The target is UPF0033 domain-containing protein, from Alphaproteobacteria.

Target sequence: MLGYPSKLDAEQLDLDLKGLKCPITILQTKKVLREMNVGELVKVQATDPATVRDFKLLCKTGGHKLLSSSDLDGVFTFVIKKGE

Starting nanobody, the first template: QVQLQESGGGLVQAGGSLTLSCAVSGLSFSRYMMGWFRQAPGKEREFVAAIIKILGITYYTDSVKGRFTISRDNAKNTVFLQMNSLKPEDTAVYYCAAGGYLTLNGDIRASQFKYWGQGTQVTVSS

This is the structural model for those sequences.
Amino acid sequence: MLGYPSKLDAEQLDLDLKGLKCPITILQTKKVLREMNVGELVKVQATDPATVRDFKLLCKTGGHKLLSSSDLDGVFTFVIKKGE
Amino acid sequence: QVQLQESGGGLVQAGGSLTLSCAVSGLSFSRYMMGWFRQAPGKEREFVAAIIKILGITYYTDSVKGRFTISRDNAKNTVFLQMNSLKPEDTAVYYCAAGGYLTLNGDIRASQFKYWGQGTQVTVSS
Repeated sequence: MLGYPSKLDAEQLDLDLKGLKCPITILQTKKVLREMNVGELVKVQATDPATVRDFKLLCKTGGHKLLSSSDLDGVFTFVIKKGE
Repeated sequence: QVQLQESGGGLVQAGGSLTLSCAVSGLSFSRYMMGWFRQAPGKEREFVAAIIKILGITYYTDSVKGRFTISRDNAKNTVFLQMNSLKPEDTAVYYCAAGGYLTLNGDIRASQFKYWGQGTQVTVSS
């Protein structure tokens, strides 16, 4: 399955964790990352402020890349690239 | 191309059972949210059931809890909706849907699903 990446093969997953708190936020993000192939992206939305530090640590310890982290009106958005 | 094709609809008497199937192609199947929606004449498309297999999560609208079961067979790329104890108000066109929007907060909306089937008619007579 090579060639132009279809939206299906390279499609960014969205993980909506708004309203949820630690540890559910980090645990469910780990489950999603485990099922992803290396190089795939997931966009995570959360409202728990602890996710800012927790997702940085998750990516560092799990070998994933945190490509972006933003805060808009109390909704934190993270884009994570699955690492090795 | 993503393609979703529903089957299994038909006419059934109240109290009866029916199994809907949705054949899925073109998706990396196991990680996507799959769902069923339905639309009765003159009404908006409403959520029925959804499954996020990798998270072990299923959702059901209140009116179908205990009567309907969503499941999936990743080896056959098929999603099922088992409908038991059917009522006339379950009469609708049922749509299979898929999306990469994985929600854990329970607010399941049609806008979260990018891909849709053509629908299969379910008619429950009294």

The structures and binding effects described here are all computed estimates, not measurements, and would need experimental confirmation.

### Step 1: R31K and N105F

The first two edits, on the nanobody's first and third binding loops (CDR1 and CDR3), are R31K and N105F; residues are numbered sequentially along each chain. Together they make predicted binding much weaker, so the starting design remains the template. In that template, binder R31 packs against target L13 and forms a salt bridge with target E40, while binder N105 hydrogen-bonds to target D16. The double variant cannot be placed on the target with confidence, so it offers no dependable new contacts to read. R31K keeps the positive charge, whereas N105F replaces a polar side chain with a greasy ring beside an acidic residue. That second change may be the costlier one, but the pair was not separated.

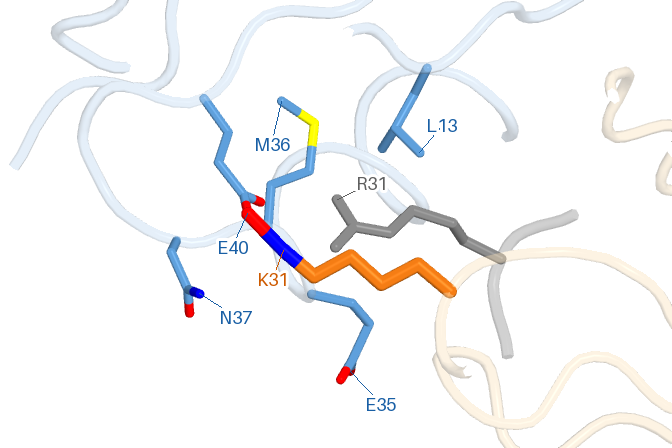
Close-up of R31K near target residues L13, E35, N37 and E40, with the old side chain gray, the new one orange and the target's residues blue. The close-ups each come from a single predicted structure, whose polar contacts are dashed; some don't hold up in repeat predictions, and the text doesn't count them.

### Step 2: L55V

L55V shortens a greasy side chain in the second binding loop, CDR2. The modelled interaction gets much weaker, and the template does not change. L55 lies against Q28 and K31 on a helix of the target, where it covers the carbon-rich parts of both side chains. Valine is also greasy but smaller, so it probably fills this spot less well. The model gives no trustworthy position for the variant, which means the loss of contact is inferred rather than seen. As the only edit, L55V does carry the whole predicted effect in this template.

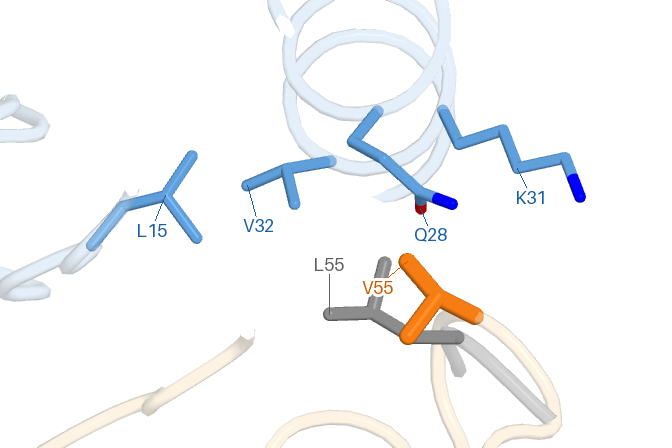
Close-up of L55V beside target residues Q28, K31 and V32.

### Step 3: R31M and L102F

Here R31M in CDR1 is combined with L102F in CDR3. The pair is predicted to destabilize the complex strongly, and the starting design stays in place. R31 supplies the salt bridge to target E40, and methionine, having no charge, cannot replace it. L102 contributes through its backbone, which hydrogen-bonds with target D14 and D16; phenylalanine keeps a backbone but brings a much bulkier side chain. Losing the charge is a likely part of the cost. How much belongs to each edit is unknown, since the variant has no reliable modelled pose.

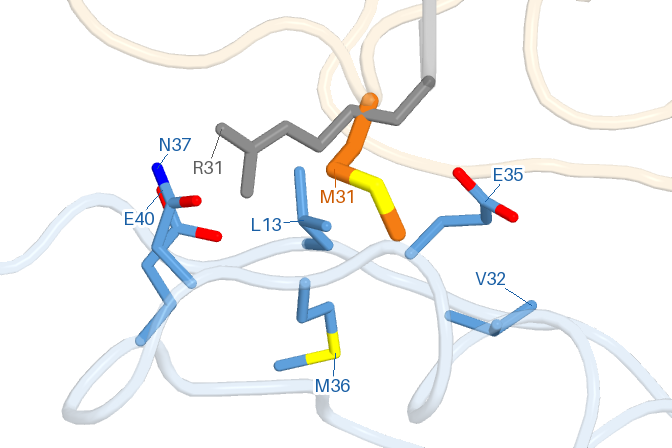
Close-up of R31M near target residues L13, E35, N37 and E40.

### Step 4: Y32G and L102S

Y32G strips a CDR1 side chain down to a hydrogen, and L102S puts a small polar group in CDR3. Predicted binding is much weaker with both in place, so neither is kept. In the template, the ring of Y32 packs on target L13, a contact glycine has no side chain to make. The backbone of L102 bonds with D14 and D16, and serine could in principle do the same, though it is smaller and less greasy. The missing ring at position 32 offers a plausible reason for the drop, but with no confident placement the two effects cannot be told apart.

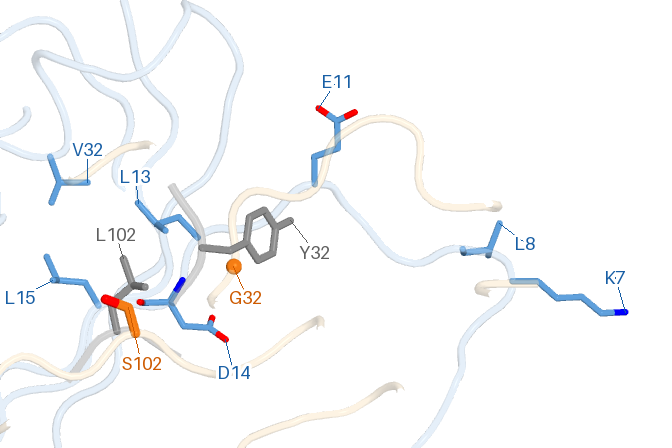
Close-up of L102S and Y32G near target residues E11, L13, D14 and L15.

### Step 5: G26L and L102R

G26L adds a greasy side chain at a CDR1 position with no steady target contact, and L102R places a positive charge in CDR3. The modelled interaction becomes far weaker, and the template is retained. Arginine might look attractive at position 102, since the neighbouring target residues D14 and D16 are acidic. Opposite charge nearby is evidently not enough to rescue this pair in the model. Leucine at position 26 may also disturb the loop, because glycine often sits where a larger residue fits poorly. With the pose unresolved, the contacts do not say which edit matters more.

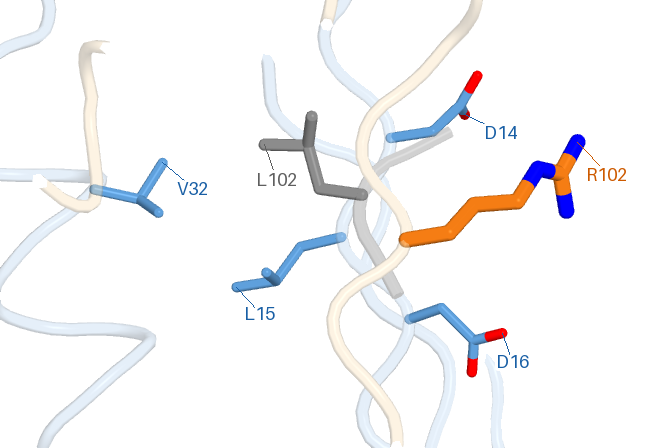
Close-up of L102R near target residues D14, L15, D16 and V32.

### Step 6: F29I and L55V

This step joins F29I, in CDR1, to L55V, in CDR2. Predicted binding falls sharply, and the starting design carries on as the template. F29 has no steady contact with the target, so any influence of isoleucine there would have to be indirect. L55, by contrast, packs on target Q28 and K31. The result resembles that of L55V alone in Step 2, so the shorter side chain at position 55 could account for much of it. F29I at least brings no visible rescue, and the variant again lacks a reliable pose.

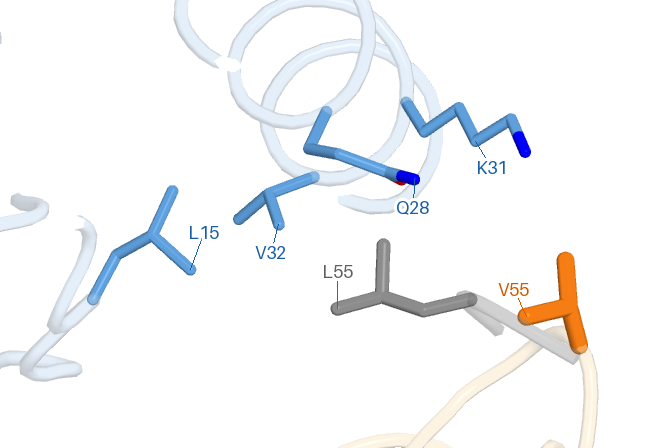
Close-up of L55V, with the variant laid onto the earlier design's pose, near target residues Q28, K31 and V32.

### Step 7: L102F

L102F is now tried by itself in the starting design. It is predicted to destabilize the complex strongly and is not carried forward. Leucine 102 holds target D14 and D16 through backbone hydrogen bonds, and phenylalanine has the same backbone available. The difference must therefore come from the side chain, and the larger aromatic ring may not fit between this loop and the target. No confident arrangement emerges to show where the ring would go. The test does establish that, in this template, L102F alone is enough to produce a large predicted loss.

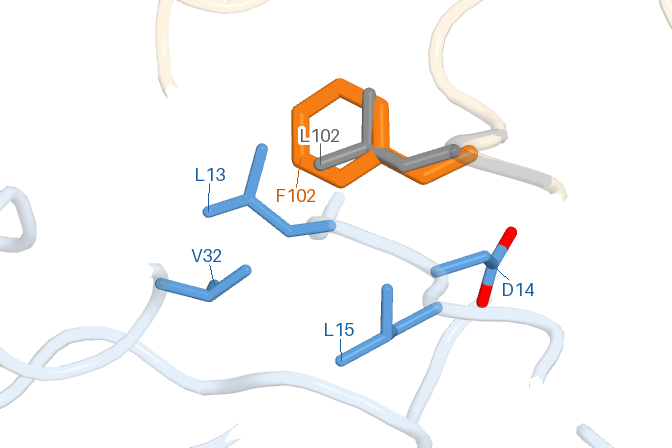
Close-up of L102F near target residues L13, D14, L15 and V32.

### Step 8: R31I and Y101G

R31I removes a charge from CDR1, while Y101G removes a whole aromatic side chain from CDR3. Together they make predicted binding weaker, and the template stands. R31 had paired with target E40 and packed on L13. Y101 had packed on target D14 and D16 and hydrogen-bonded to D16. Isoleucine can still offer a greasy surface but not a charge, and glycine can offer neither ring nor hydroxyl. Losing these side-chain contacts is a reasonable explanation, although the model does not settle on a pose and the edits were not tested separately.

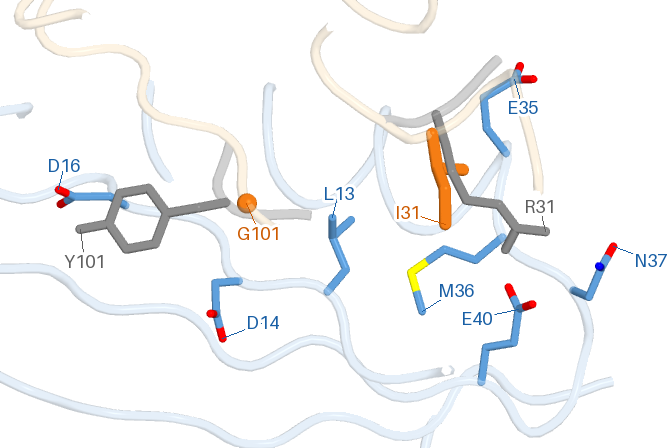
Close-up of R31I and Y101G near target residues L13, D14, D16 and E40.

### Step 9: L55Y and N105Y

Two tyrosines come in: L55Y in CDR2 and N105Y in CDR3. The modelled interaction is much weaker, so the template keeps leucine and asparagine. L55 rests on target Q28 and K31, and N105 hydrogen-bonds to target D16. Tyrosine can pack and can hydrogen-bond, so its chemistry is not plainly unsuitable at either place. It is, however, considerably larger than both residues it replaces, and crowding is the simplest inference. Without a dependable pose, that remains a guess, and the blame cannot be divided.

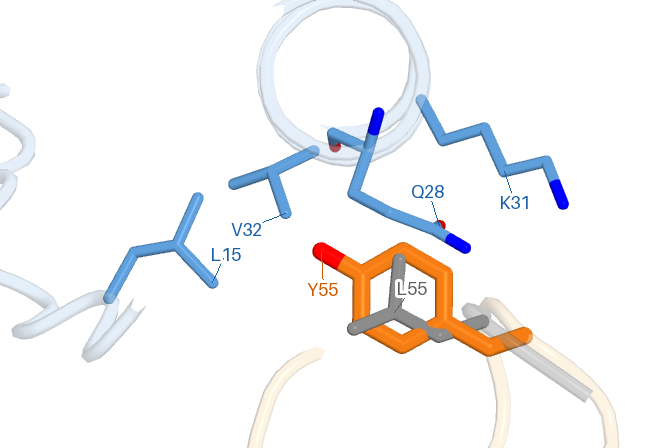
Close-up of L55Y, with the variant laid onto the earlier design's pose, near target residues Q28, K31 and V32.

### Step 10: G26S, I54L, L55M and Y115F

Four edits arrive together: G26S in CDR1, I54L and L55M in CDR2, and Y115F in CDR3. Predicted binding is much weaker, and all four are left out of the template. G26 makes no steady contact. I54 packs on target V32 and E35, L55 packs on Q28 and K31, and Y115 hydrogen-bonds to target E11. Leucine and methionine preserve greasy character but change its shape, while Y115F removes the hydroxyl group and with it the means of bonding to E11. That lost polar contact may contribute, but four simultaneous changes without a confident pose allow no firmer statement.

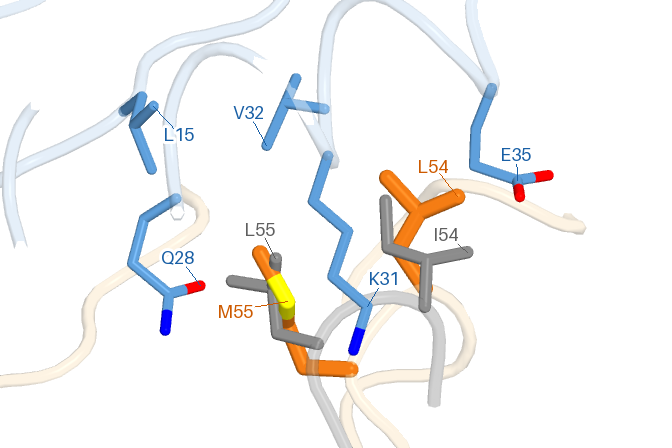
Close-up of L55M and I54L near target residues Q28, K31, V32 and E35.

### Step 11: G100R

G100R gives a long, positively charged side chain to a CDR3 position that had none. Predicted binding is stronger, and R100 enters the template. The backbone hydrogen bond between position 100 and target D14 survives, and the new side chain also packs on target L13. Nearby contacts rearrange: R31 and Y32 give up their packing on L13, R31 gains a hydrogen bond to target N37, and N105 gains one to the backbone of K18. The likely benefit is that a side chain now covers L13 where glycine could not. This was a single edit, so the predicted gain belongs to it.

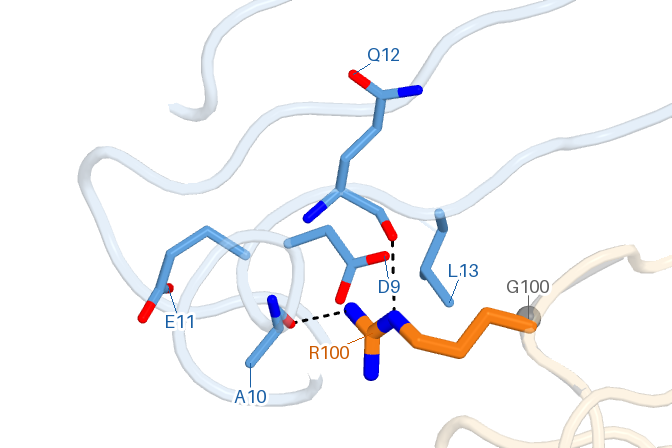
Close-up of G100R near target residues E11, Q12 and L13.

### Step 12: L55G and R100G

L55G removes the greasy side chain from CDR2, and R100G reverses the edit just accepted in CDR3. The pair makes the modelled interaction much weaker, and the template keeps L55 and R100. In that template L55 packs on target Q28, K31 and V32, while R100 packs on L13 and bonds to D14 through its backbone. Undoing R100 alone would restore the starting design, which had a confident pose. This variant has none, so L55G appears to be what unsettles it, probably because glycine leaves the target's helix uncovered.

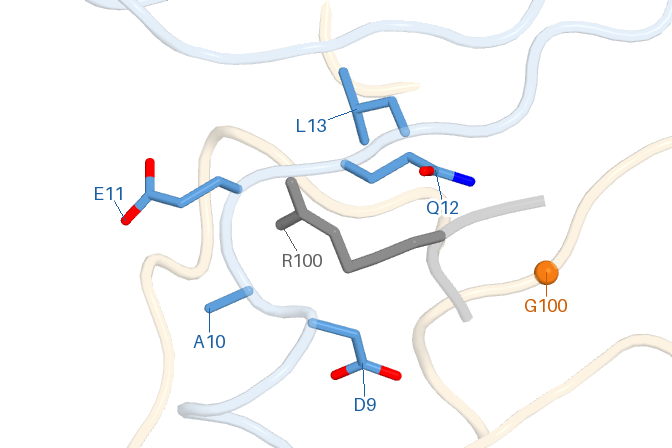
Close-up of R100G, with the variant laid onto the earlier design's pose, near target residues E11, Q12 and L13.

### Step 13: L102F and K114N

L102F returns, now in a template containing R100 and accompanied by K114N, also in CDR3. The two edits are predicted to stabilize the complex, and both are carried forward. F102 retains the backbone hydrogen bonds to target D14 and D16 and adds packing on L13. K114 had only a marginal contact with target D9, and N114 has no steady one. Elsewhere, R100 gains a salt bridge with E40 as R31 loses its bond to N37. An aromatic ring against greasy L13 is a sensible source of benefit. L102F alone did badly in Step 7, so its effect seems to depend on its surroundings, whether R100, N114 or both.

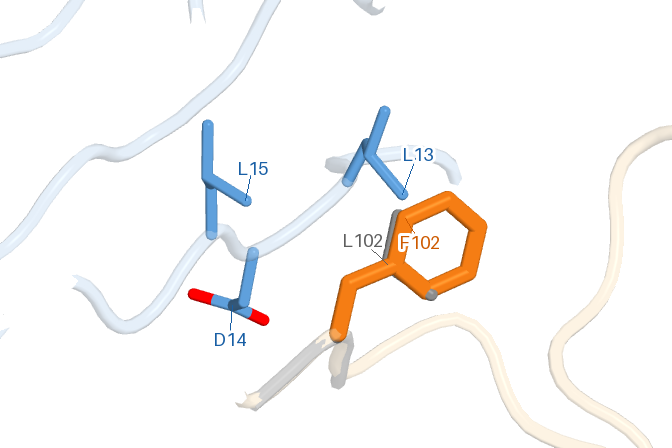
Close-up of L102F near target residues L13, D14 and L15.

### Step 14: L55V and Y101R

L55V is tried again in CDR2, this time with Y101R in CDR3. Predicted binding is much weaker, and the template stays as it was. This variant does have a readable interface. R101 still packs on target D14 and D16 and hydrogen-bonds to Q45, and it adds salt bridges to both aspartates, though its charge lies near that of target K18. V55 keeps its packing on K31 but loses V32. Most strikingly, R100 loses its packing on L13, its backbone bond to D14 and its salt bridge with E40. That loss fits the weaker prediction, but which edit causes it is unclear.

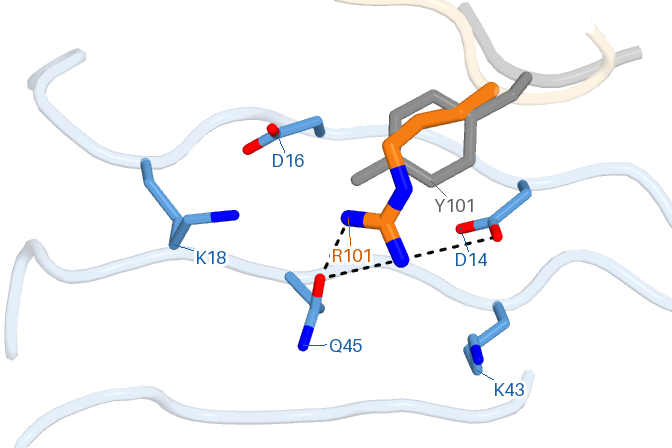
Close-up of Y101R near target residues D14, D16, K18 and Q45.

### Step 15: F29I, Y101R, Q112D and N114K

Y101R reappears with three companions: F29I in CDR1, and Q112D and N114K in CDR3. Predicted binding is stronger, and all four edits join the template. R101 makes the same contacts as in Step 14, including salt bridges to target D14 and D16 and the unfavourable closeness to K18. K114 forms a salt bridge with target E11, and Y115 gains a hydrogen bond to that same residue. Positions 29 and 112 have no steady target contact before or after. The added pairings of opposite charge plausibly help, but the gain belongs to the group, not to any one member.

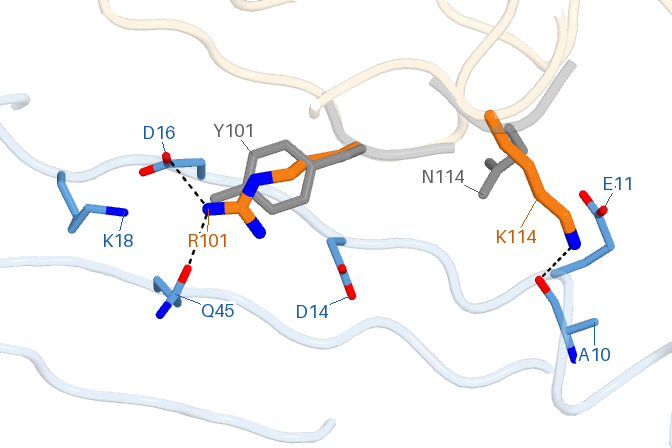
Close-up of Y101R and N114K near target residues E11, D14, D16, K18 and Q45.

### Step 16: R31K and L55V

R31K in CDR1 and L55V in CDR2 meet in the updated template. Predicted binding is essentially unchanged, so the template is kept. R31 had bonded to the backbone of target E35 and formed a salt bridge with E40; K31 has only a marginal contact with N37. V55 packs on Q28 and K31, where L55 had packed on K31 and V32. Meanwhile F102 gains packing on target L15, and N105 gains a hydrogen bond to D16. These gains may offset the contacts lost by residue 31, leaving little net change.

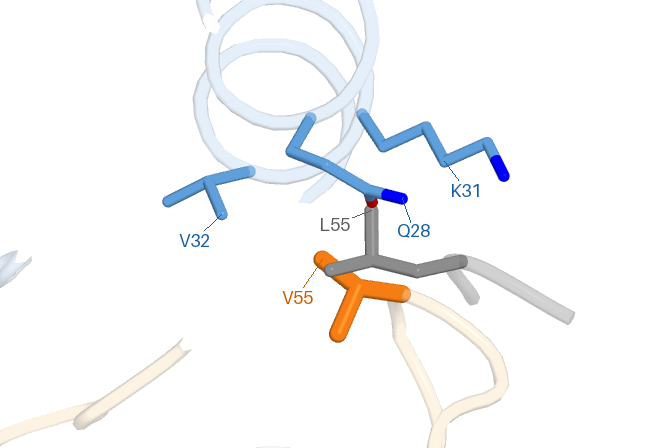
Close-up of L55V near target residues Q28, K31 and V32.

### Step 17: R100H and R101W

R100H and R101W alter two neighbouring arginines in CDR3. The modelled interaction gets much weaker, and both arginines stay in the template. R100 packs on target L13, bonds to D14 through its backbone and pairs with E40. R101 pairs with D14 and D16 and hydrogen-bonds to Q45. Histidine is shorter and often uncharged, and tryptophan is large and carries no charge, so the variant probably gives up much of the attraction to these acidic residues. Its pose is uncertain, and the separate costs are unknown.

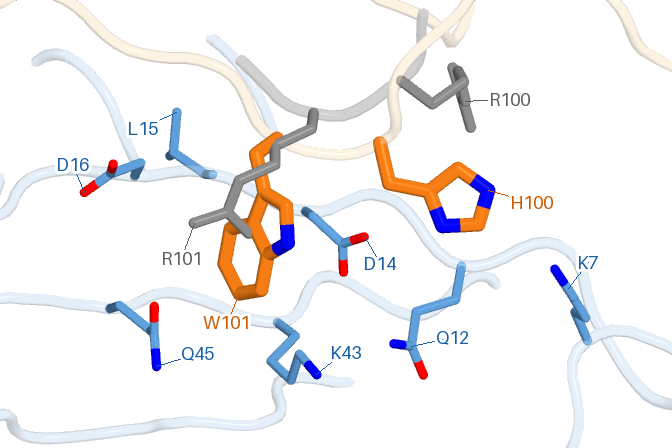
Close-up of R101W and R100H near target residues D14, L15, D16 and Q45.

### Step 18: R31K and G99T

R31K returns in CDR1, paired with G99T in CDR3. Predicted binding is stronger, and both edits enter the template. The direct contacts do not explain why. R31 gives up its salt bridge with target E40 and its bond to the backbone of E35, and K31 is left with only a slight contact with E35. Position 99 has no steady target contact with either residue. The one gain elsewhere is that N105 now packs on target L20. An indirect effect on the loops is possible, but the model does not show it plainly.

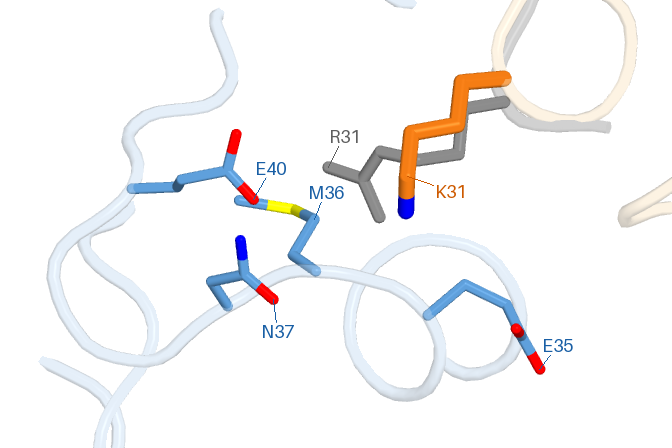
Close-up of R31K near target residues E35, N37 and E40.

### Step 19: I54H and F102I

I54H brings a polar ring into CDR2, and F102I exchanges an aromatic ring for a smaller greasy side chain in CDR3. Predicted binding is much weaker, and the template is unchanged. Yet the listed contacts barely shift: H54 still packs on target E35, and I102 keeps its packing on L13 and its backbone bonds to D14 and D16, even adding L15. The contacts therefore do not account for the size of the drop. Losing greasy character at 54 or the aromatic ring at 102 may matter, but the two were not separated.

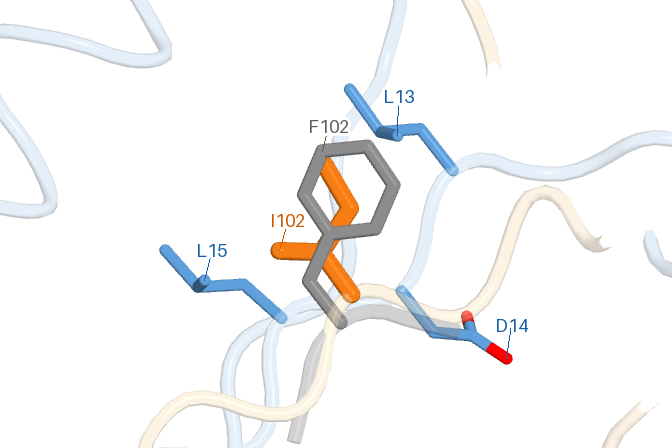
Close-up of F102I near target residues L13, D14 and L15.

The best design overall is the template set in Step 18, whose predicted binding is far stronger than that of the starting nanobody.

Final design: QVQLQESGGGLVQAGGSLTLSCAVSGLSISKYMMGWFRQAPGKEREFVAAIIKILGITYYTDSVKGRFTISRDNAKNTVFLQMNSLKPEDTAVYYCAATRRFTLNGDIRASDFKYWGQGTQVTVSS

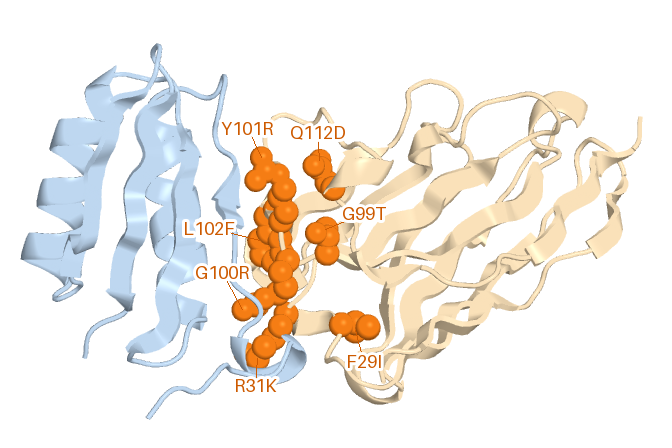
The whole final complex, with the target in pale blue, the binder in pale orange and the side chains that differ from the start shown as orange spheres.

### What this target wants from a binder

The predictions favor a binder whose CDR3 carries most of the interface, with CDR2 covering the helix beside it. The target offers acidic residues (E11, D14, D16 and E40) interspersed with greasy ones (L13, L15, L17 and L20), so the loop needs both positive charge and greasy surface.

Position 100 has the clearest lesson: arginine instead of glycine helps by itself, and in the final model it reaches both L13 and E40. Arginine at 101 suits D14 and D16, although its gain came with other edits and it did poorly alongside L55V. Lysine at 114 can pair with E11, again with its own share unproven. Position 102 depends on context: phenylalanine is unfavorable alone in the starting design but belongs to a favorable pair once R100 is present.

L104, never edited, packs on L15, L17 and Q28, which supports keeping a greasy side chain there. In CDR2, leucine is the safest choice at 55. Valine is costly in the starting design yet tolerated in one later pairing, and glycine appears harmful. Isoleucine at 54 is worth keeping, though its replacements were tested only in company.

Position 31 is more forgiving than its first salt bridge suggests, since lysine appears in unfavorable, neutral and favorable combinations. The uncharged replacements there were seen only in weaker pairs. Asparagine at 105 and tyrosine at 115 make useful polar contacts, and the variants that replaced them were all predicted to be weaker, always with other edits present.

What the predictions advise against is trimming the greasy contact at 55 to nothing, replacing the arginines at 100 and 101 together, or assuming that an edit will behave the same way after its neighbours have changed.